User: A lone tryptophan sits on a strand of my target, archaeal large ribosomal subunit protein eL20. What does an antibody Fv need to fit the surface around it?

Target sequence: MVKTFRITGWFKHNDREQKFTKEMRAHSKDNVIESVYSDIGSRHGVKRNLIQIGKIEEIKPEEAEDPRIRALAGVE

Starting Fv: VH: QVQLVQSGAEVKKPGASVKVSCKAFGYTDDYSYIHWVRQAPGQGLEWVGWISMYNGNTNYAQKFQGRVTMTRDTSISTAYMELSRLRSDDTAVYYCARTWGGRRALRIWGQGTMVTVSS VL: DIQMTQSPSSVSASVGDRVTIACRASESEGERYNWYQQRPGKAPQLLIYAASNLASGVPSRFSGSGSGTDFTLTINSLQPEDFATYYCQQMRISGTTFGGGTKLEIK

Predicted structure:
Amino acid sequence: MVKTFRITGWFKHNDREQKFTKEMRAHSKDNVIESVYSDIGSRHGVKRNLIQIGKIEEIKPEEAEDPRIRALAGVE
Amino acid sequence: QVQLVQSGAEVKKPGASVKVSCKAFGYTDDYSYIHWVRQAPGQGLEWVGWISMYNGNTNYAQKFQGRVTMTRDTSISTAYMELSRLRSDDTAVYYCARTWGGRRALRIWGQGTMVTVSS
Amino acid sequence: DIQMTQSPSSVSASVGDRVTIACRASESEGERYNWYQQRPGKAPQLLIYAASNLASGVPSRFSGSGSGTDFTLTINSLQPEDFATYYCQQMRISGTTFGGGTKLEIK
């Protein structure tokens, strides 16, 4: 079953810590975490030990702040 | 209530290794980070490192790089810290601690494990 | 690594006094600064997180403030249970640093 997740955390880039919040559709929290590691790693060249997960929560699709997430879940 | 319980006190000779455990009780998830902090008698707090309970990624203080290894066993909600090539100035209480609720602060602390290194 | 300079190293005070403890970081990253209380023989306990927020169960006589690299912990109207050692901390992904501690003793 595909679920909707909101994940927050931090990564170190250019000697500064930057906060991130992402929403995505995935089958599990593990898939979400790996997607975040891959995205931040590819976009910013950040080693995985410089990425820290803060909070992962399953949310209802209608609660997503990203309208594309709401549309993908068929909520309109 | 989340609680961290550590293994018992250890007495070691110089050159030996010690492995301290930190078991979580109550509701926790596998996506947390466990920090290790030590305190020599009469001294302040010294950060040793952290381990991700999700994937085992670690970050160690430079002072301990090459002598400390942190591992975990998620099936029993337990983190471990192993310190090798012990010397007398490694004598300290070793604490494990974790963050909570996405906050960057150590709210939950273990009771501490005394490690004594003496001839 | 970040250096955390905490002062004073000790304070002698009486019940009812107001005490202020200072902490200075060598760098500011906009990250949170925390304060911990440690009673003799006990593990540290979180007191203040993110510079100014009281942790659950902490009395309102404790307050934290500051910005940039300079942070303070204030205890208004000291109580007998407040005689302990206090540590500031900066928590970062790549490293976490504690201040040297401030021992608060009864006069």

Expert: A model that predicts structures supplies every contact and binding outcome here, so nothing is measured. HC and LC mark the binder's heavy and light chains, each numbered sequentially. The site spans target Trp10, nearby strands, a loop and a helix. Each mutant is compared with the reference, the best design so far.

User: What happens with HC N59R, HC G102L and LC E29D together?

Expert: This mutant scores below the starting design. Originally, HC Asn59 hydrogen-bonds to the target Asn49 backbone, HC Gly102 grazes target Trp10, Gly54 and Lys55, and LC Glu29 lies near target Glu17. The mutant cannot be placed reliably, so no single swap takes the blame.

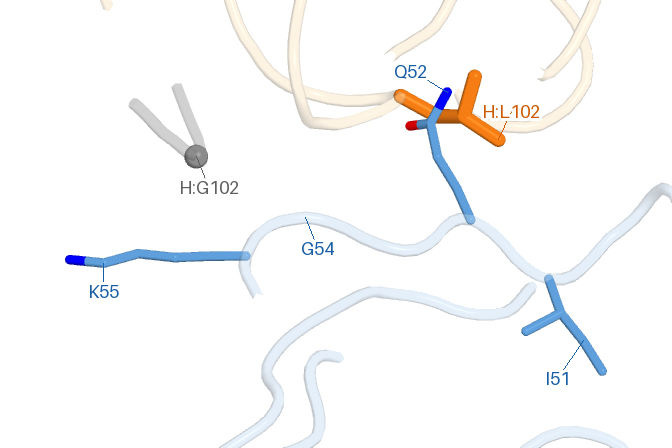
HC G102L is overlaid on the earlier pose, old residue gray and new orange, with target Ile51, Gln52, Gly54 and Lys55 in blue. These views use one predicted model apiece and draw its polar contacts as dashes; the text goes by what most predictions agree on, which may be fewer bonds.

User: And HC Y33D with LC G30E and LC S94T?

Expert: It comes out behind in the prediction. In the reference, HC Tyr33 rests against target Gln52 and hydrogen-bonds to the Ile53 backbone, LC Ser94 bonds to target Lys12, and LC Gly30 has no lasting contact. Losing the ring may hurt, but the new pose is uncertain and the swaps cannot be separated.

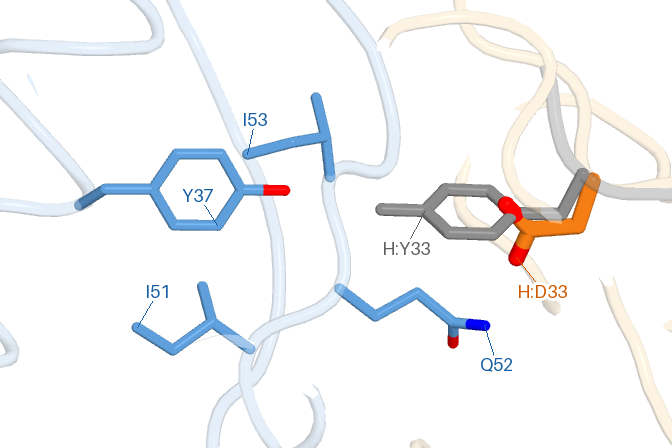
HC Y33D is overlaid on the earlier pose beside target Tyr37, Gln52 and Ile53.

User: What about LC E29D alone?

Expert: It scores level with the reference and is not kept. Aspartate shortens this CDR-L1 side chain but still leaves a negative charge near target Glu17, so any repulsion probably persists.

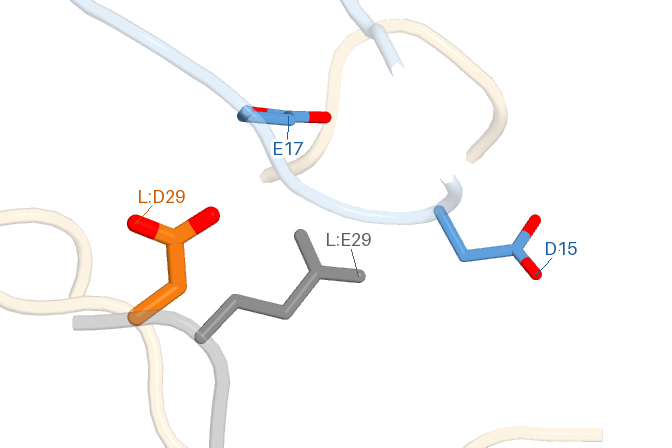
LC E29D is shown with target Asp15 and Glu17.

User: How does HC D30Y fare?

Expert: It comes out far ahead in the prediction and becomes the reference. The CDR-H1 aspartate has no steady partner, whereas tyrosine lies against Asp30 and Ile33 on the target helix, hydrogen-bonding to that aspartate's side chain and backbone. HC Tyr31 also gains packing with target Ile53 and a bond to the Ile56 backbone, while HC Tyr54 settles against target Glu34. A ring with a hydroxyl seems to suit this partly greasy, partly acidic helix.

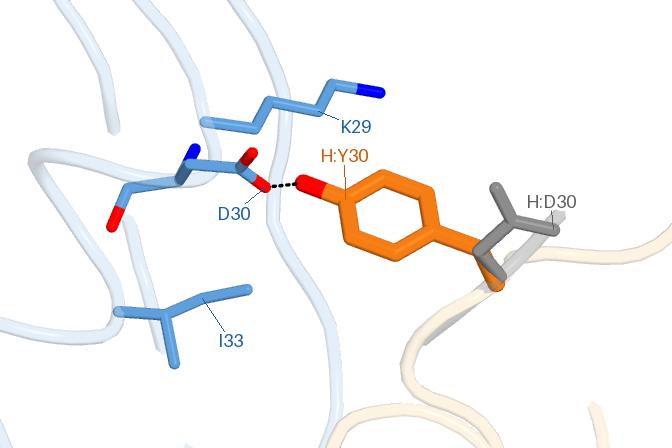
HC D30Y is shown with target Lys29, Asp30 and Ile33.

User: What does LC E31D do?

Expert: The mutant scores below the reference. Neither acid holds a contact with the target from this CDR-L1 position, so the contacts leave the drop unexplained.

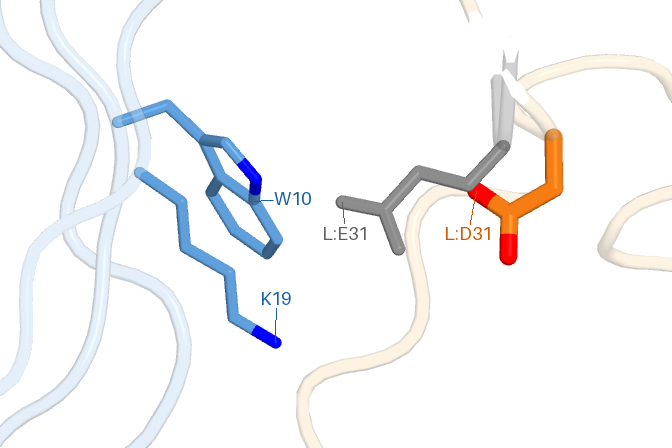
LC E31D appears with target Trp10 and Lys19.

User: And HC Y54H, in CDR-H2?

Expert: That one falls far behind in the prediction. Tyrosine covers target Ile33, Glu34 and Tyr37 and hydrogen-bonds to Glu34, while histidine keeps only Ile33. HC Tyr31 and HC Tyr33 also lose packing against target Ile53. The smaller ring probably cannot span this stretch of helix.

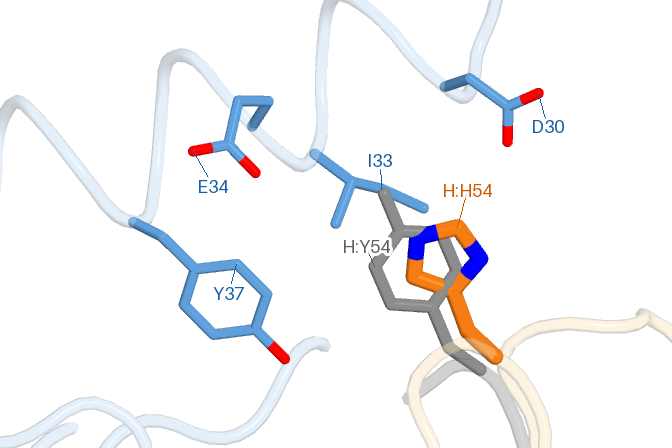
HC Y54H is drawn with target Asp30, Ile33, Glu34 and Tyr37.

User: Suppose HC Y31A, HC Y54V and LC R92K are combined?

Expert: Together they score far below the reference. They remove the rings that flank target Ile33 and replace an arginine lying against target Glu17. No dependable pose emerges. Lost aromatic packing is a plausible cause, though no swap is isolated.

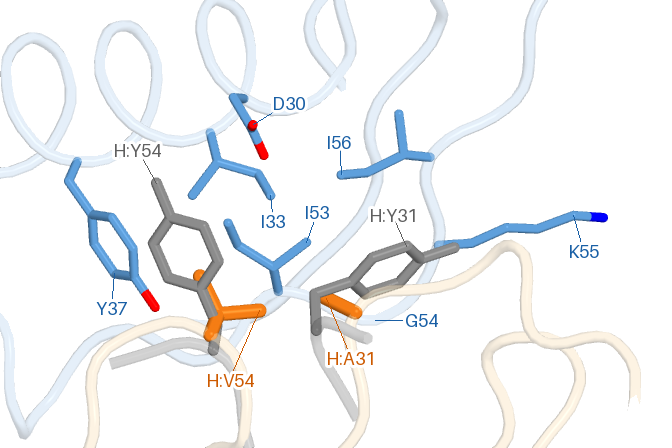
HC Y31A and HC Y54V appear with target Ile33, Tyr37, Ile53 and Ile56.

User: How about LC R92Y, in CDR-L3?

Expert: The prediction is about even, and the reference stays. Tyrosine removes a positive charge near target Lys12 but only brushes Glu17, which arginine leans on. LC Ile93 gains packing with target Lys12 as LC Ser94 loses its hydrogen bond there, so gains and losses may cancel.

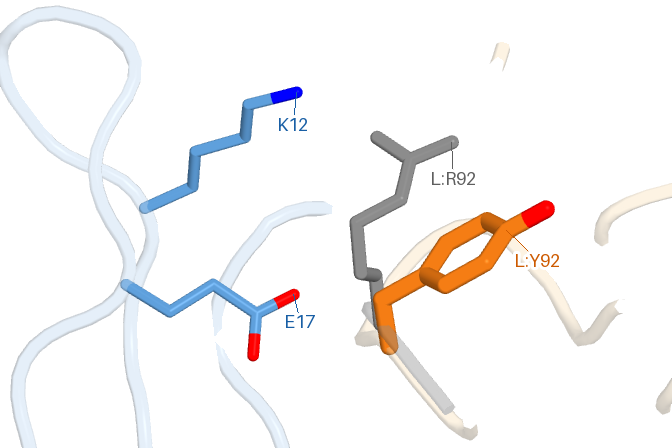
LC R92Y is shown with target Lys12 and Glu17.

User: What comes of LC S94G?

Expert: It scores below the reference. Serine's hydroxyl bonds to target Lys12, whereas glycine merely skims Glu17. Losing that bond with little in return may explain it, and glycine could also loosen the loop.

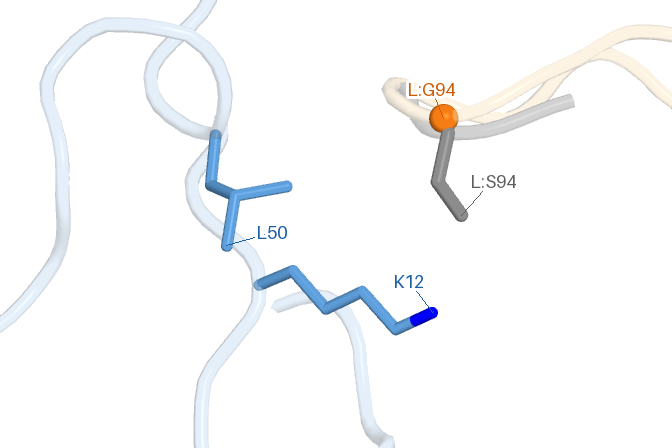
LC S94G is drawn with target Lys12 and Leu50.

User: And HC G102D, in CDR-H3?

Expert: This swap comes out ahead in the prediction and joins the reference. Glycine hardly reaches target Trp10, Gly54 and Lys55, but aspartate fits against them, and HC Trp50 gains contact with target Asn49. Filling that space probably helps. The nearby lysine may welcome an acid, although no salt bridge is predicted.

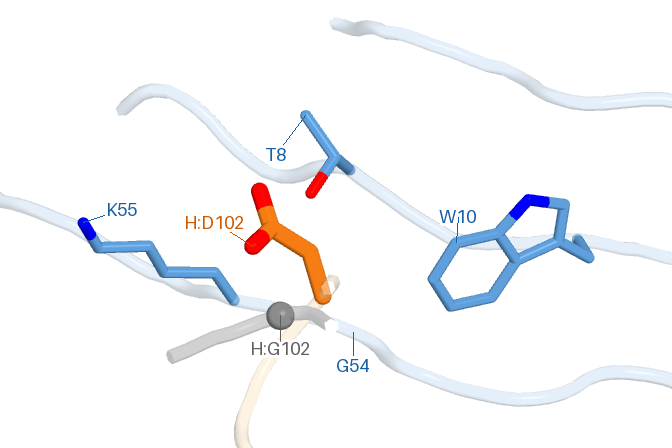
HC G102D appears with target Thr8, Trp10, Gly54 and Lys55.

User: What is the effect of HC S32L?

Expert: It scores far below the new reference. Neither serine nor leucine steadily touches the target, yet HC Tyr30 loses its packing with target Lys29 and Ile33 and its bond to the Asp30 backbone. The extra bulk may distort CDR-H1.

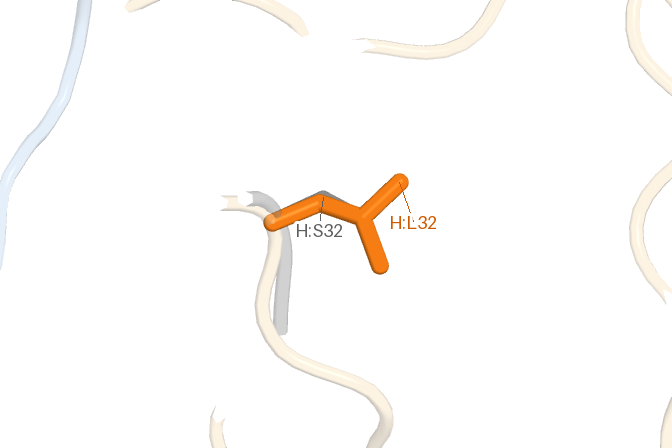
HC S32L is shown with no target residue near enough to draw.

User: What about HC Y31K, HC Y54K and LC R92K?

Expert: The prediction puts this mutant far behind. The reference's tyrosines together cover target Ile33, Tyr37, Ile53 and Ile56, and its arginine meets target Glu17. Flexible, charged lysines are probably poor substitutes on that hydrophobic patch, but the pose is unresolved and each swap's share unknown.

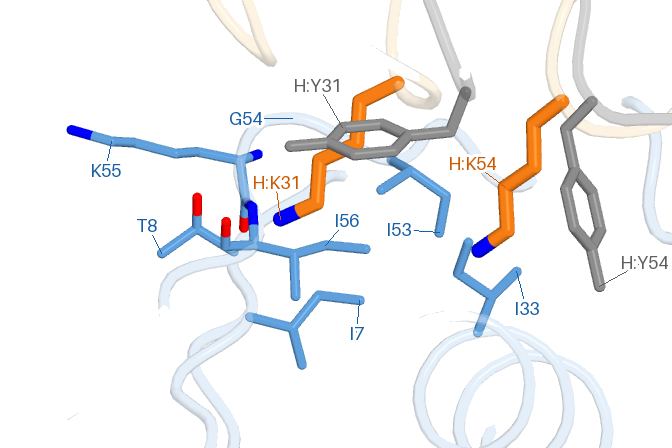
HC Y31K and HC Y54K are overlaid on the earlier pose near target Ile33, Ile53, Lys55 and Ile56.

User: How do HC N59Y, LC E29D and LC S94T fare together?

Expert: They score above the reference, and all are carried forward. HC Tyr59 trades a bond to the target Asn49 backbone for packing against Leu50. LC Thr94 keeps the bond to target Lys12 and adds packing there. LC Asp29 gives up faint contact with target Asp15, Arg16 and Glu17, and HC Tyr33 loses packing with target Ile53. Added nonpolar contact may be the gain, since LC E29D alone is neutral in the starting design, but the credit belongs to the set.

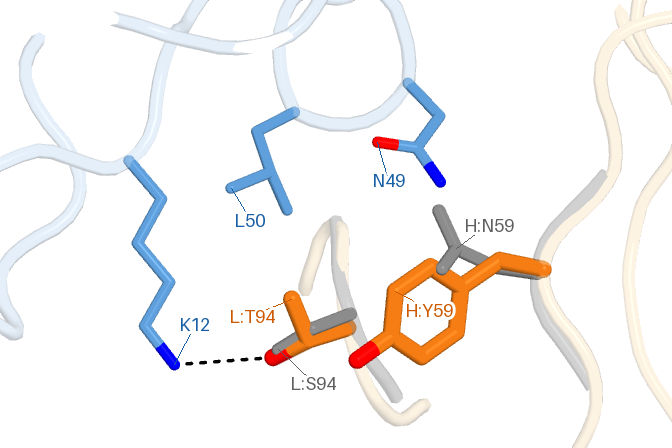
LC S94T and HC N59Y are shown with target Lys12, Asn49 and Leu50.

User: And HC Y33G, HC R104G and LC T94I?

Expert: That combination lands far behind in the prediction. It removes the ring against target Gln52, the arginine that lies on target Trp10 and forms a salt bridge with Glu17, and the hydroxyl bonded to target Lys12. Any of these could matter, and there is no trustworthy pose to inspect.

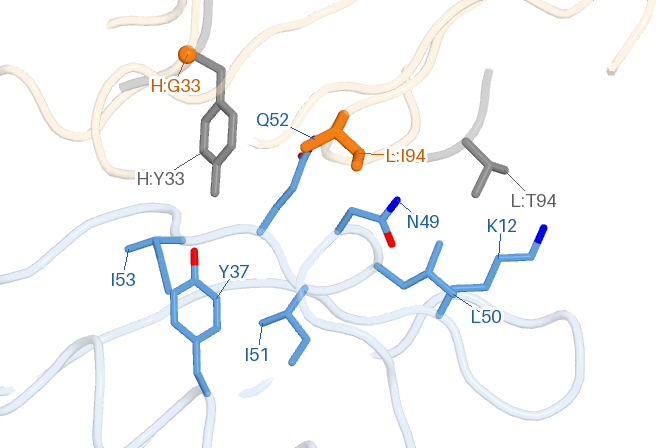
LC T94I and HC Y33G are overlaid on the earlier pose beside target Lys12, Leu50, Gln52 and Ile53.

User: What happens with HC Y33N, HC N57D and HC R107A?

Expert: The mutant scores below the reference. HC Asn33 only brushes target Gln52 and lacks tyrosine's bond to the Ile53 backbone. HC Asp57 sits more snugly against target Asn49 than asparagine does, and HC position 107 has no stable contact either way. The lost tyrosine is the likeliest cause, though it is not isolated.

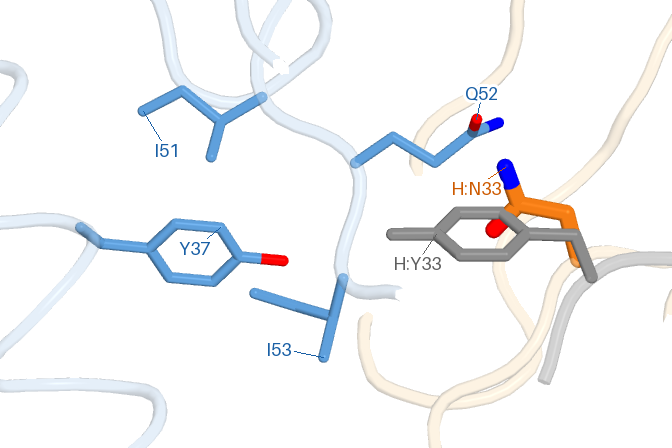
HC Y33N appears with target Tyr37, Ile51, Gln52 and Ile53.

User: How about HC Y31P?

Expert: It comes out behind in the prediction. Proline still meets target Ile33, Ile53 and Ile56 but loses the bond to the Ile56 backbone, and HC Tyr30 loses its bond to the target Asp30 backbone. Hydrophobic contact alone seems unable to replace tyrosine.

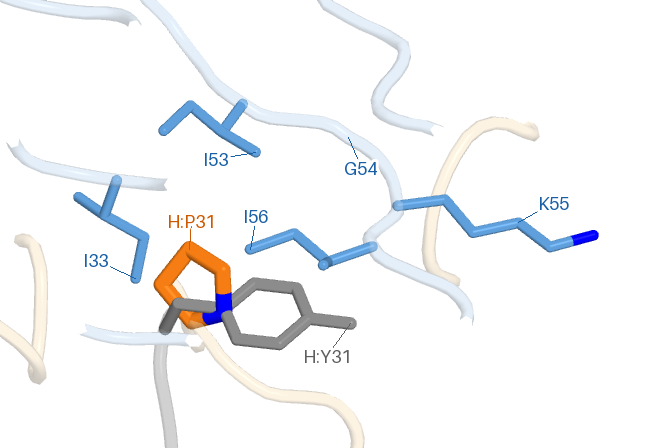
HC Y31P is drawn with target Ile33, Ile53 and Ile56.

User: And LC Y33L?

Expert: It scores about the same as the reference and is not kept. Neither side chain steadily engages the target, which may explain the tolerance at this CDR-L1 position.

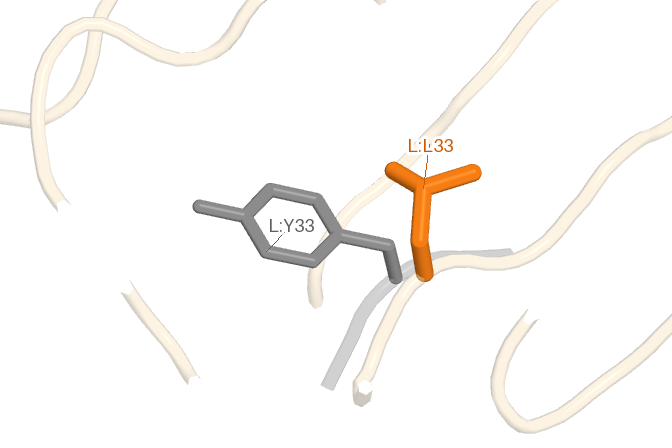
LC Y33L appears with no target residue close enough to draw.

User: Which design is best overall?

Expert: The one carrying HC D30Y, HC N59Y, HC G102D, LC E29D and LC S94T. It scores far above the start, with a confidently predicted interface.

Its sequence: VH: QVQLVQSGAEVKKPGASVKVSCKAFGYTDYYSYIHWVRQAPGQGLEWVGWISMYNGNTYYAQKFQGRVTMTRDTSISTAYMELSRLRSDDTAVYYCARTWGDRRALRIWGQGTMVTVSS VL: DIQMTQSPSSVSASVGDRVTIACRASESDGERYNWYQQRPGKAPQLLIYAASNLASGVPSRFSGSGSGTDFTLTINSLQPEDFATYYCQQMRITGTTFGGGTKLEIK

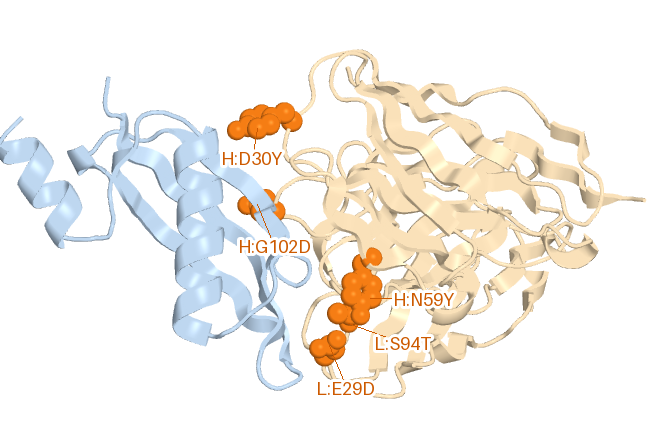
The whole complex shows the target in pale blue, the binder in pale orange and the changed side chains as orange spheres.

User: So what does this target want from a binder?

Expert: The predictions favor tyrosines that both pack and hydrogen-bond: HC Tyr30, Tyr31 and Tyr54 around target Ile33, and HC Tyr33 along target Gln52 and Ile53. Around target Trp10, they favor aspartate over glycine at HC 102. HC Arg104 and hydrophobic LC Ile93 also meet that tryptophan, and HC Arg104 and LC Arg32 pair with target Glu17, though none of these is swapped alone. The best design also offers target Lys12 a small hydroxyl side chain at LC 94, and target Leu50 a ring at HC 59.

They disfavor replacing the tyrosines around target Ile33 and Gln52 with small or charged residues, or putting glycine at LC 94. They also count against leucine at HC 32 and aspartate at LC 31, so even positions without steady target contact need care.